# Engineering a nanobody against ribosomal protein eL14

The target is large ribosomal subunit protein eL14 from *Trypanosoma brucei brucei*.

Target sequence: MVKANYIRAGRLVRILRGPRQNRVGVIVDIVDANRVLVENPCEQKMWRHVQNLKNVEPLKFCVSISRNCSTKALKEALESKKVLEKYAATKVRRPHRAKKAFAESTDFERYQLRVAKRSRAYWARKIFDENDKKNPVSWHKVALKKLLKNAKKVDSTPAAKKRVEKARAARKARLAAGKSKTKVAASKK

Starting nanobody, numbered sequentially: EVQLLESGGGEVQPGGSLRLSCAASGFTFSDYQMSWYRQAPGKQREWVSTILPDGATIYAESVKGRFTISRDNAKNTLYLQMSSLRAEDTAVYYCARDADYDDYYYDDDDLAVWGQGTLVTVKP

Co-folded model of the target and the binder:
């Protein structure tokens, strides 16, 4: 049975709107039917404050605390169970962190990222192509065939066919350039 | 320009009383939840009390029964009546306007507006 994330003292919540949007806090106490007291002593600018229940999304994580506990007690509970780290590792939270990090990056960091992405894609394609040649019928080819089958809308248009042809030509040209190794964020040689 | 100016701090004996005031300007005072925080030397700032626009109040456990938060929307003033003061209440007290959950304009500077603080010293 799917378990509901009930509002209680100790429940982790995500702020939905406002200046603290997407920040995570802990319900310390319930003020009334519509309002809760929220704090996260492990994060800056998340001092104890009142939030409306319309503005919080209860998460599946909880810490064991008493109602209206001290900030010290709350911090110890969060650190002992490492609940914030567990939430940060979830599939749901990872894309939010990546978006924020990219928005805060410098032009140089974005350049380094583009270079690293091209290098990673080159080597991933090279390894995939070598596996294809060595194992003509492999589960990798079966999985790829299944994925391409599911992309039917894109592949059925003339524009999509031209894009696929361009991609094949670009890949062949990269392989033919003789670069078999990638220099990830490479120093000049 | 939003401004908060605390006053009413001073020295007091244990068991004594003080009333802190926070004069607010530059915003529609009655629309906002208002809070008191305090910071003892060498410690992190801690929440003391909050009063909501509808008049609902909440208090930290350490101050329940001794402190009373109130507001006068006609004078744009927030108050903290402190009684039965103890040595551990010695701190700089800060008035804060917390961001409304419905605020339309967001950036990091709009999380809260703080006053400069007023020192309360409880001497044995």
């Amino acid at each position: 049975m799917v378990k509901a994330n009930y509002i209680r003292a100790g429940r982790l919540v995500r702020i939905l709107r406002g200046p603290r949007q997407n920040r995570v806090g802990v319900i310390v106490d319930i003020v009334d039917a519509n309002r809760v007291l929220v704090e996260n002593p492990c994060e800056q600018k998340m001092w104890r404050h009142v939030q409306n229940l319309k503005n919080v999304e209860p998460l599946k994580f909880c810490v064991s605390i008493s109602r209206n506990c001290s900030t010290k007690a709350l911090k110890e509970a969060l650190e002992s169970k490492k609940v914030l780290e567990k939430y940060a590792a979830t599939k749901v939270r990872r894309p939010h962190r990546a978006k924020k990090a990219f928005a805060e990056s410098t032009d140089f960091e974005r350049y380094q990222l583009r270079v690293a992405k091209r290098s990673r894609a080159y080597w991933a394609r090279k390894i995939f192509d070598e596996n294809d040649k060595k194992n003509p019928v492999s589960w990798h080819k079966v999985a790829l065939k299944k994925l391409l089958k599911n992309a039917k809308k894109v592949d059925s248009t003339p524009a999509a066919k031209k894009r696929v042809e361009k991609a094949r030509a670009a890949r062949k040209a990269r392989l033919a350039a003789g670069k078999s190794k990638t220099k990830v964020a490479a120093s000049k040689k | 320009e939003v401004q908060l100016l605390e006053s009413g701090g001073g020295e007091v004996q244990p068991g004594g009383s003080l009333r802190l005031s926070c004069a607010a300007s530059g915003f529609t005072f009655s629309d906002y939840q208002m809070s008191w925080y305090r910071q003892a030397p060498g410690k992190q700032r801690e929440w003391v009390s909050t009063i909501l626009p509808d008049g609902a109040t909440i208090y930290a456990e350490s101050v329940k029964g001794r402190f009373t938060i109130s507001r006068d929307n006609a004078k744009n003033t927030l108050y903290l009546q402190m009684s039965s003061l103890r040595a551990e209440d010695t701190a700089v007290y800060y008035c804060a306007r917390d961001a409304d959950y419905d605020d339309y304009y967001y950036d990091d500077d709009d999380l809260a507006v703080w006053g400069q603080g007023t020192l309360v010293t409880v001497k044995p």

All structures and binding outcomes here are computed predictions, with no affinity measurements behind them.

## CDR3 tyrosines and the CDR1 backbone contact

The first variant, Y101D/Y106D, replaces two CDR3 tyrosines of the starting design, our initial reference. Tyr101 rests against target Asn52 and Asn55, and Tyr106 against target Gly18 and Pro19. Per the model, the pair lowers affinity. No reliable pose emerges. Losing both rings while adding charge to an already acidic loop may be costly, but the two effects cannot be separated.

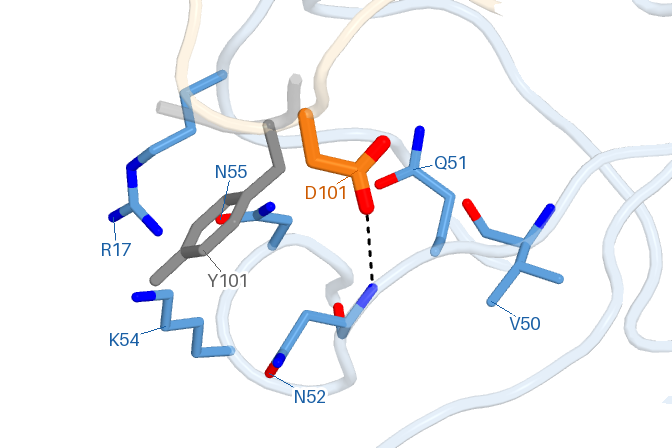
Y101D near target Asn52 and Asn55, with the old side chain gray, the new one orange and target residues blue. Dashes in these pictures mark polar contacts in a single prediction; a bond that most other predictions lack is treated as absent in the text.

Q33E alters a CDR1 glutamine that hydrogen-bonds to the backbone of target Val50. The variant behaves as a compromised binder in the prediction, and its placement is uncertain. Glutamate has glutamine's shape but lacks its amide hydrogens, suggesting that this site needs a hydrogen-bond donor.

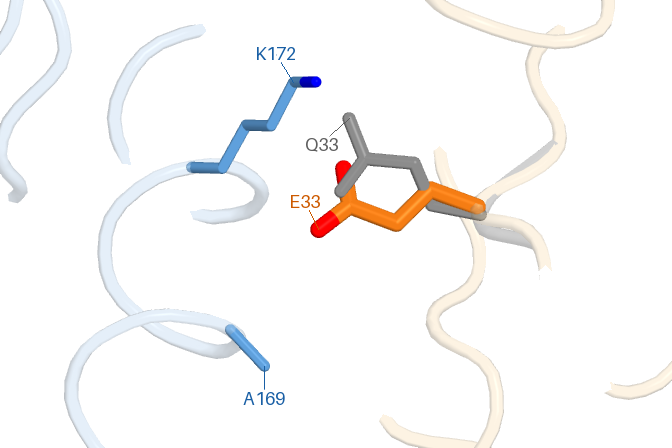
Q33E, with the old binder laid onto the new pose, and target Ala169 and Lys172.

Y106S removes the ring lying against target Gly18 and Pro19. In terms of predicted binding, it is neither a gain nor a loss. Ser106 still meets target Pro19, while binder Tyr101 gains a backbone hydrogen bond to target Gly18 and leaves target Asn52. The ring appears dispensable, and the starting design remains the reference.

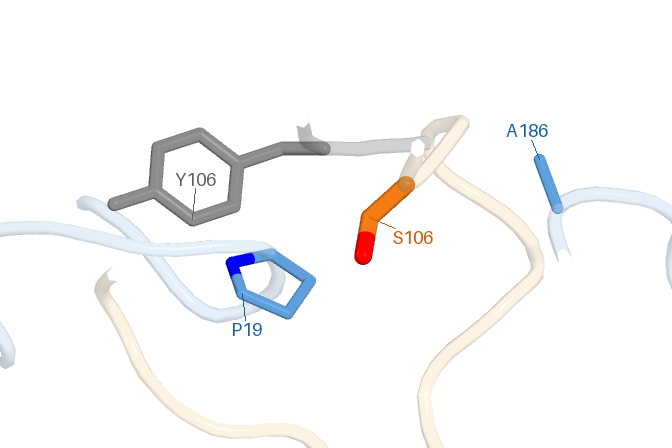
Y106S with target Pro19 and Ala186.

## Around target Arg35 and Trp47

A56V/A112G changes two alanines: Ala56 in CDR2 grazes target Arg35, and Ala112 in CDR3 sits against target Trp47. Per the model, the pair greatly boosts affinity, and it becomes the reference.

The contacts do not explain this gain. Val56 only brushes target Val31 and Arg35, and Gly112 hardly reaches target Trp47. Binder Tyr37 also loses its hydrogen bond to that tryptophan, and binder Thr50 its contact with target Val50. Neither mutation can be credited alone.

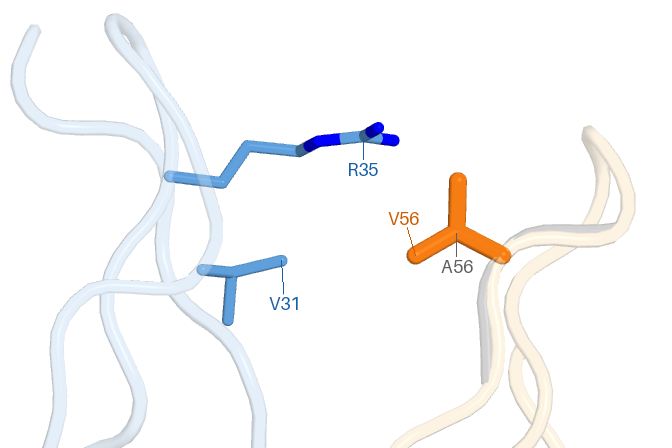
A56V with target Val31 and Arg35.

D54E/D98Q alters two salt bridges in this reference. Asp54 in CDR2 pairs with target Arg35, while Asp98 in CDR3 pairs with target Arg20 and hydrogen-bonds to target Trp47. The modelled variant is probably a compromised binder and is set aside. Glu54 keeps its bridge. Gln98 hydrogen-bonds to target Arg20 and the Arg48 backbone and touches target His49, but these contacts may not repay the lost charge pairing.

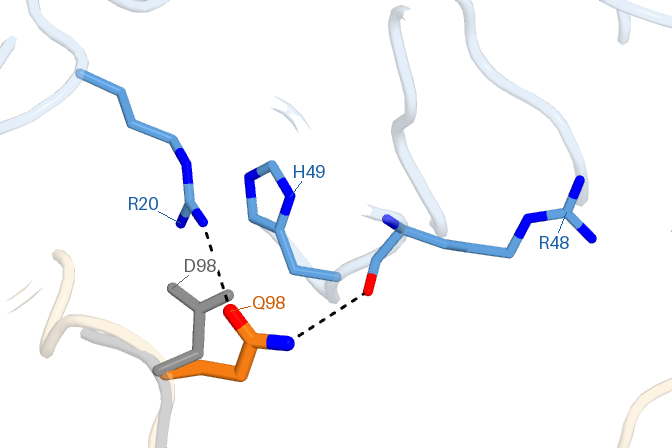
D98Q with target Arg20, Arg48 and His49.

## Along the CDR3 loop

D109W replaces an aspartate that forms a salt bridge with target Lys183. In terms of computed binding, it is level with the reference and is not kept. Trp109 finds no lasting partner, while binder Tyr37 regains its hydrogen bond to target Trp47. Either the bridge contributes little or changes elsewhere offset its loss.

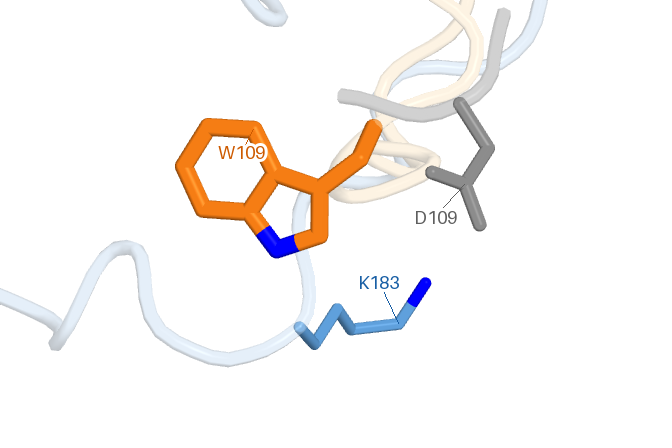
D109W with target Lys183.

D100Y replaces an aspartate that has no stable contact with the target. Per the model, it boosts affinity, and the variant becomes the reference. Tyr100 hydrogen-bonds to target Arg35, the pose shifts, and binder Gln33 gains contact with target His49. The longer side chain plausibly reaches a partner that aspartate did not, although the shift may also contribute.

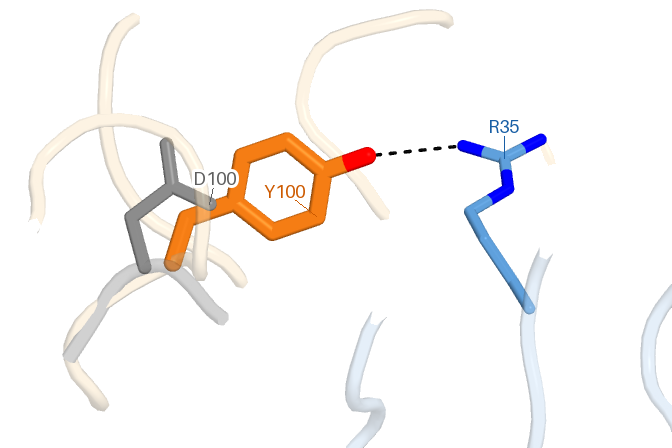
D100Y with target Arg35.

Y106W enlarges a ring that now only skims target Pro19. The variant is predicted to bind about as well as the reference, which stays. Trp106 lies against target Pro19 and Lys179, and in the shifted pose binder residues 26 to 28 hydrogen-bond to the target's C-terminal region. These extra contacts apparently bring no net benefit.

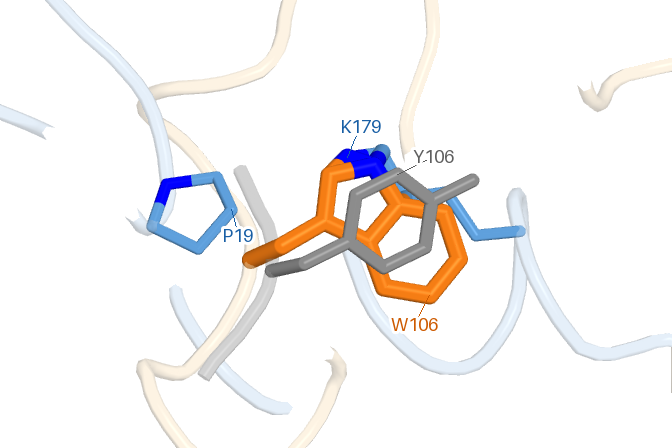
Y106W with target Pro19 and Lys179.

## The surfaces around target Val50 and Pro19

L52D/Y59L changes two CDR2 residues. Leu52 nestles against target Arg35 and Val50, and the backbone of Tyr59 hydrogen-bonds to target Asn68. In terms of predicted binding, this is a large step backward, with no dependable pose. A carboxylate would be costly to bury against valine, which may explain the loss, though the mutation at position 59 could share responsibility.

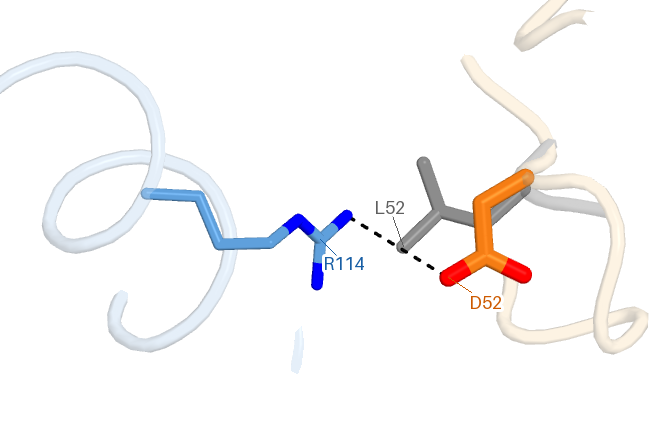
L52D, with the old binder laid onto the new pose, and target Arg114.

L52W/L111E changes the same leucine together with Leu111 in CDR3, which contacts target Pro19, Arg20 and Lys45. Per the model, the pair sharply lowers affinity. The binder cannot be placed with confidence. Tryptophan may crowd the first site, and glutamate may be a poor substitute against proline and the aliphatic parts of the basic side chains, but neither effect is isolated.

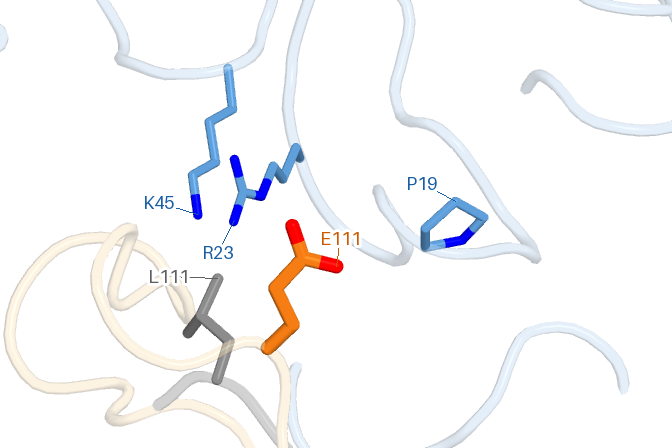
L111E with target Pro19, Arg23 and Lys45.

Q33L/Y100D replaces Gln33, which touches target His49 and Val50 and bonds to the latter's backbone, and Tyr100, which bonds to target Arg35. The variant behaves as a severely compromised binder in the calculation, and no trustworthy pose results. Leucine's side chain cannot hydrogen-bond, and Y100D undoes an earlier gain, so both plausibly contribute.

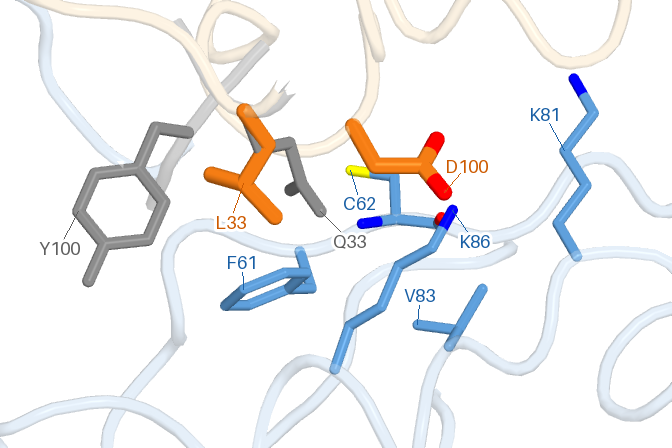
Q33L/Y100D, with the old binder laid onto the new pose, and target Phe61, Cys62 and Val83.

Q33R exchanges the same glutamine beside target His49 and Val50 for a longer, charged residue. In terms of modelled binding, it is neither a gain nor a loss, and Gln33 stays. Arg33 keeps both the packing and the backbone hydrogen bond at target Val50, although the pose shifts and binder Tyr100 loses its bond to target Arg35. Arginine's ability to donate hydrogen bonds probably explains the tolerance.

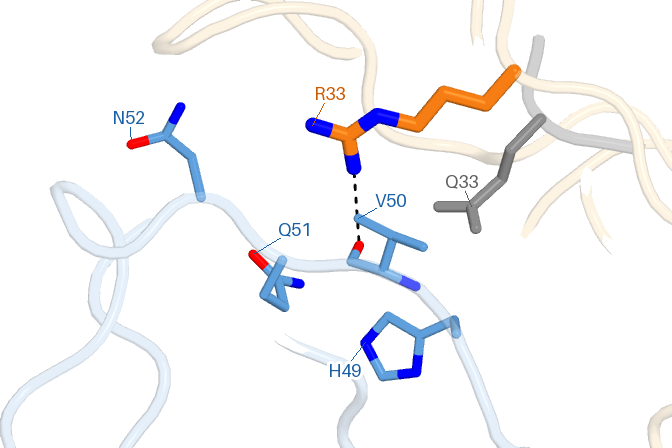
Q33R with target His49, Val50, Gln51 and Asn52.

## The edges of CDR1 and CDR3

D31G removes a CDR1 side chain with no persistent target contact. Per the model, it slightly boosts affinity, and it is carried into the reference. The pose shifts, but Gly31 makes no steady contact either, so the contacts offer no explanation. Greater backbone freedom or reduced negative charge might help.

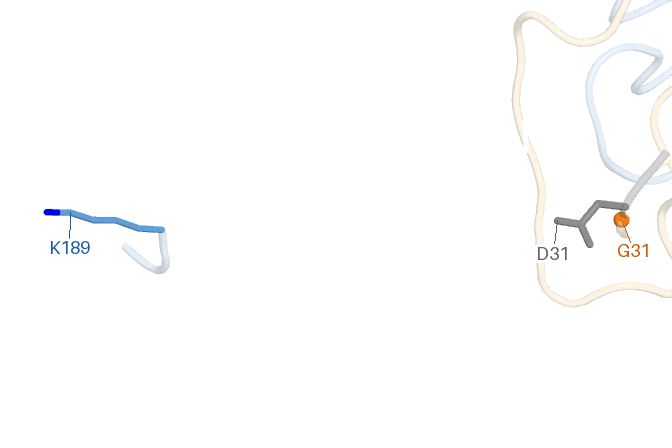
D31G with target Lys189.

Y101D, now made alone, replaces a tyrosine that lightly touches target Gln51 and Asn55. The variant behaves as a binder equivalent to the reference in the prediction and is not adopted. Asp101 hydrogen-bonds to target Ser180, while binder Glu61 loses its hydrogen bond to target Asn68. The loss with Y101D/Y106D may therefore reflect Asp106 or the combination, although the background has since changed.

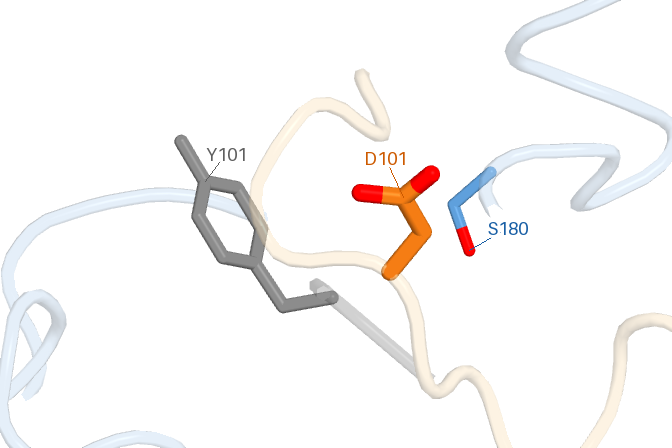
Y101D with target Ser180.

## The target strand at His49 and Val50

Q33M puts methionine in place of the glutamine that contacts target His49 and bonds to the Val50 backbone. In terms of expected binding, it is a large step backward. No credible pose is found. Methionine is similar in size but has no side-chain donor, so this single mutation argues that filling the space is insufficient.

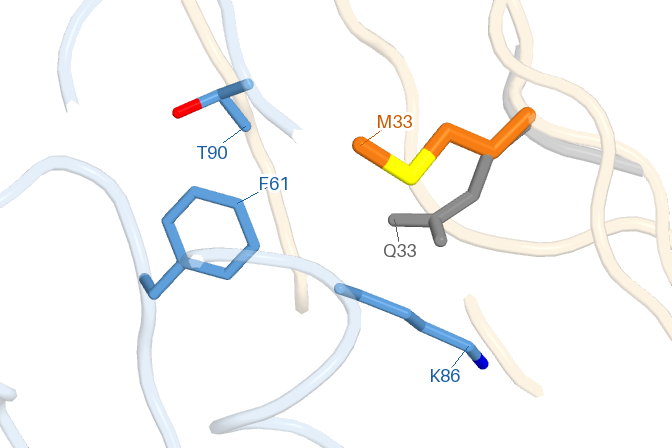
Q33M, with the old binder laid onto the new pose, and target Phe61, Lys86 and Thr90.

Q33N/Y100D shortens the amide bonded to target Val50 and removes the tyrosine bonded to target Arg35. Per the model, the pair lowers affinity. Asn33 scarcely reaches target Val50, Asp100 only grazes target Gly18, Pro19 and Gln51, and binder Asp98 loses its bridge to target Arg20. Asparagine may be too short for the backbone bond, though the reversion at position 100 could itself account for the decline.

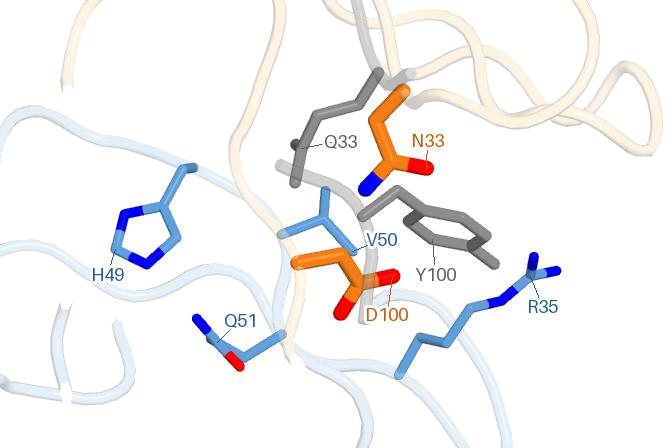
Q33N/Y100D with target Arg35, His49, Val50 and Gln51.

Q33H/D98W replaces the glutamine at target His49 and Val50 and the aspartate that engages target Arg20 and Trp47. The variant is predicted to be a far weaker binder. His33 rests on target Val50, and Trp98 on target Arg20, Trp47 and His49, but the hydrogen bonds and salt bridge at these positions disappear. Binder Tyr100 also loses its bond to target Arg35. Packing alone seems unable to replace these polar interactions.

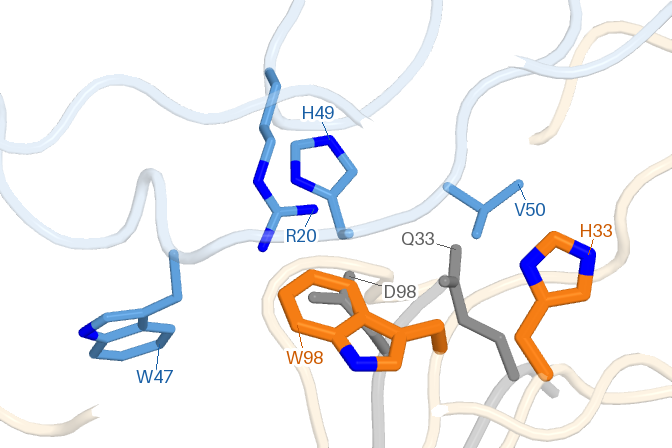
Q33H/D98W with target Arg20, Trp47, His49 and Val50.

## The whole interface

The best design carries D31G/A56V/D100Y/A112G. It is predicted to bind far better than the starting nanobody, and its interface is modelled with confidence.

Final sequence: EVQLLESGGGEVQPGGSLRLSCAASGFTFSGYQMSWYRQAPGKQREWVSTILPDGVTIYAESVKGRFTISRDNAKNTLYLQMSSLRAEDTAVYYCARDAYYDDYYYDDDDLGVWGQGTLVTVKP

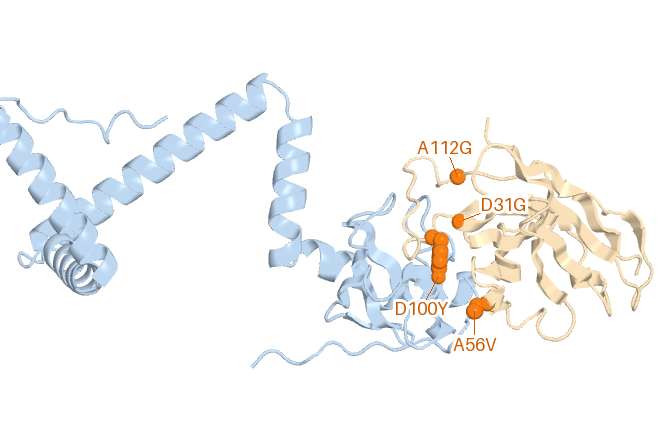
The final complex, with the target pale blue, the binder pale orange and side chains that differ from the start as orange spheres.

The predictions favor a binder whose position 33 can donate a hydrogen bond to the target Val50 backbone, as glutamine or arginine appears to do. They favor an acid at 54 and tyrosine at 100 for target Arg35, and aspartate at 98 for target Arg20 and Trp47. Leucines at 52 and 111 cover target Val50 and Pro19, respectively. The evidence for positions 52, 54, 98 and 111 comes only from paired mutations. The binder's framework aromatics Tyr37, Trp47 and Trp114 add packing around target Trp47 and Arg48, though they remain untested.

Val56 and Gly112 are favored together, and Gly31 slightly, while positions 101, 106 and 109 each tolerate some substitution. The predictions argue against acidic or nonpolar residues at 33, aspartates at both 101 and 106, and combinations that put charge or bulk in place of the leucines or give up the salt bridge at 98.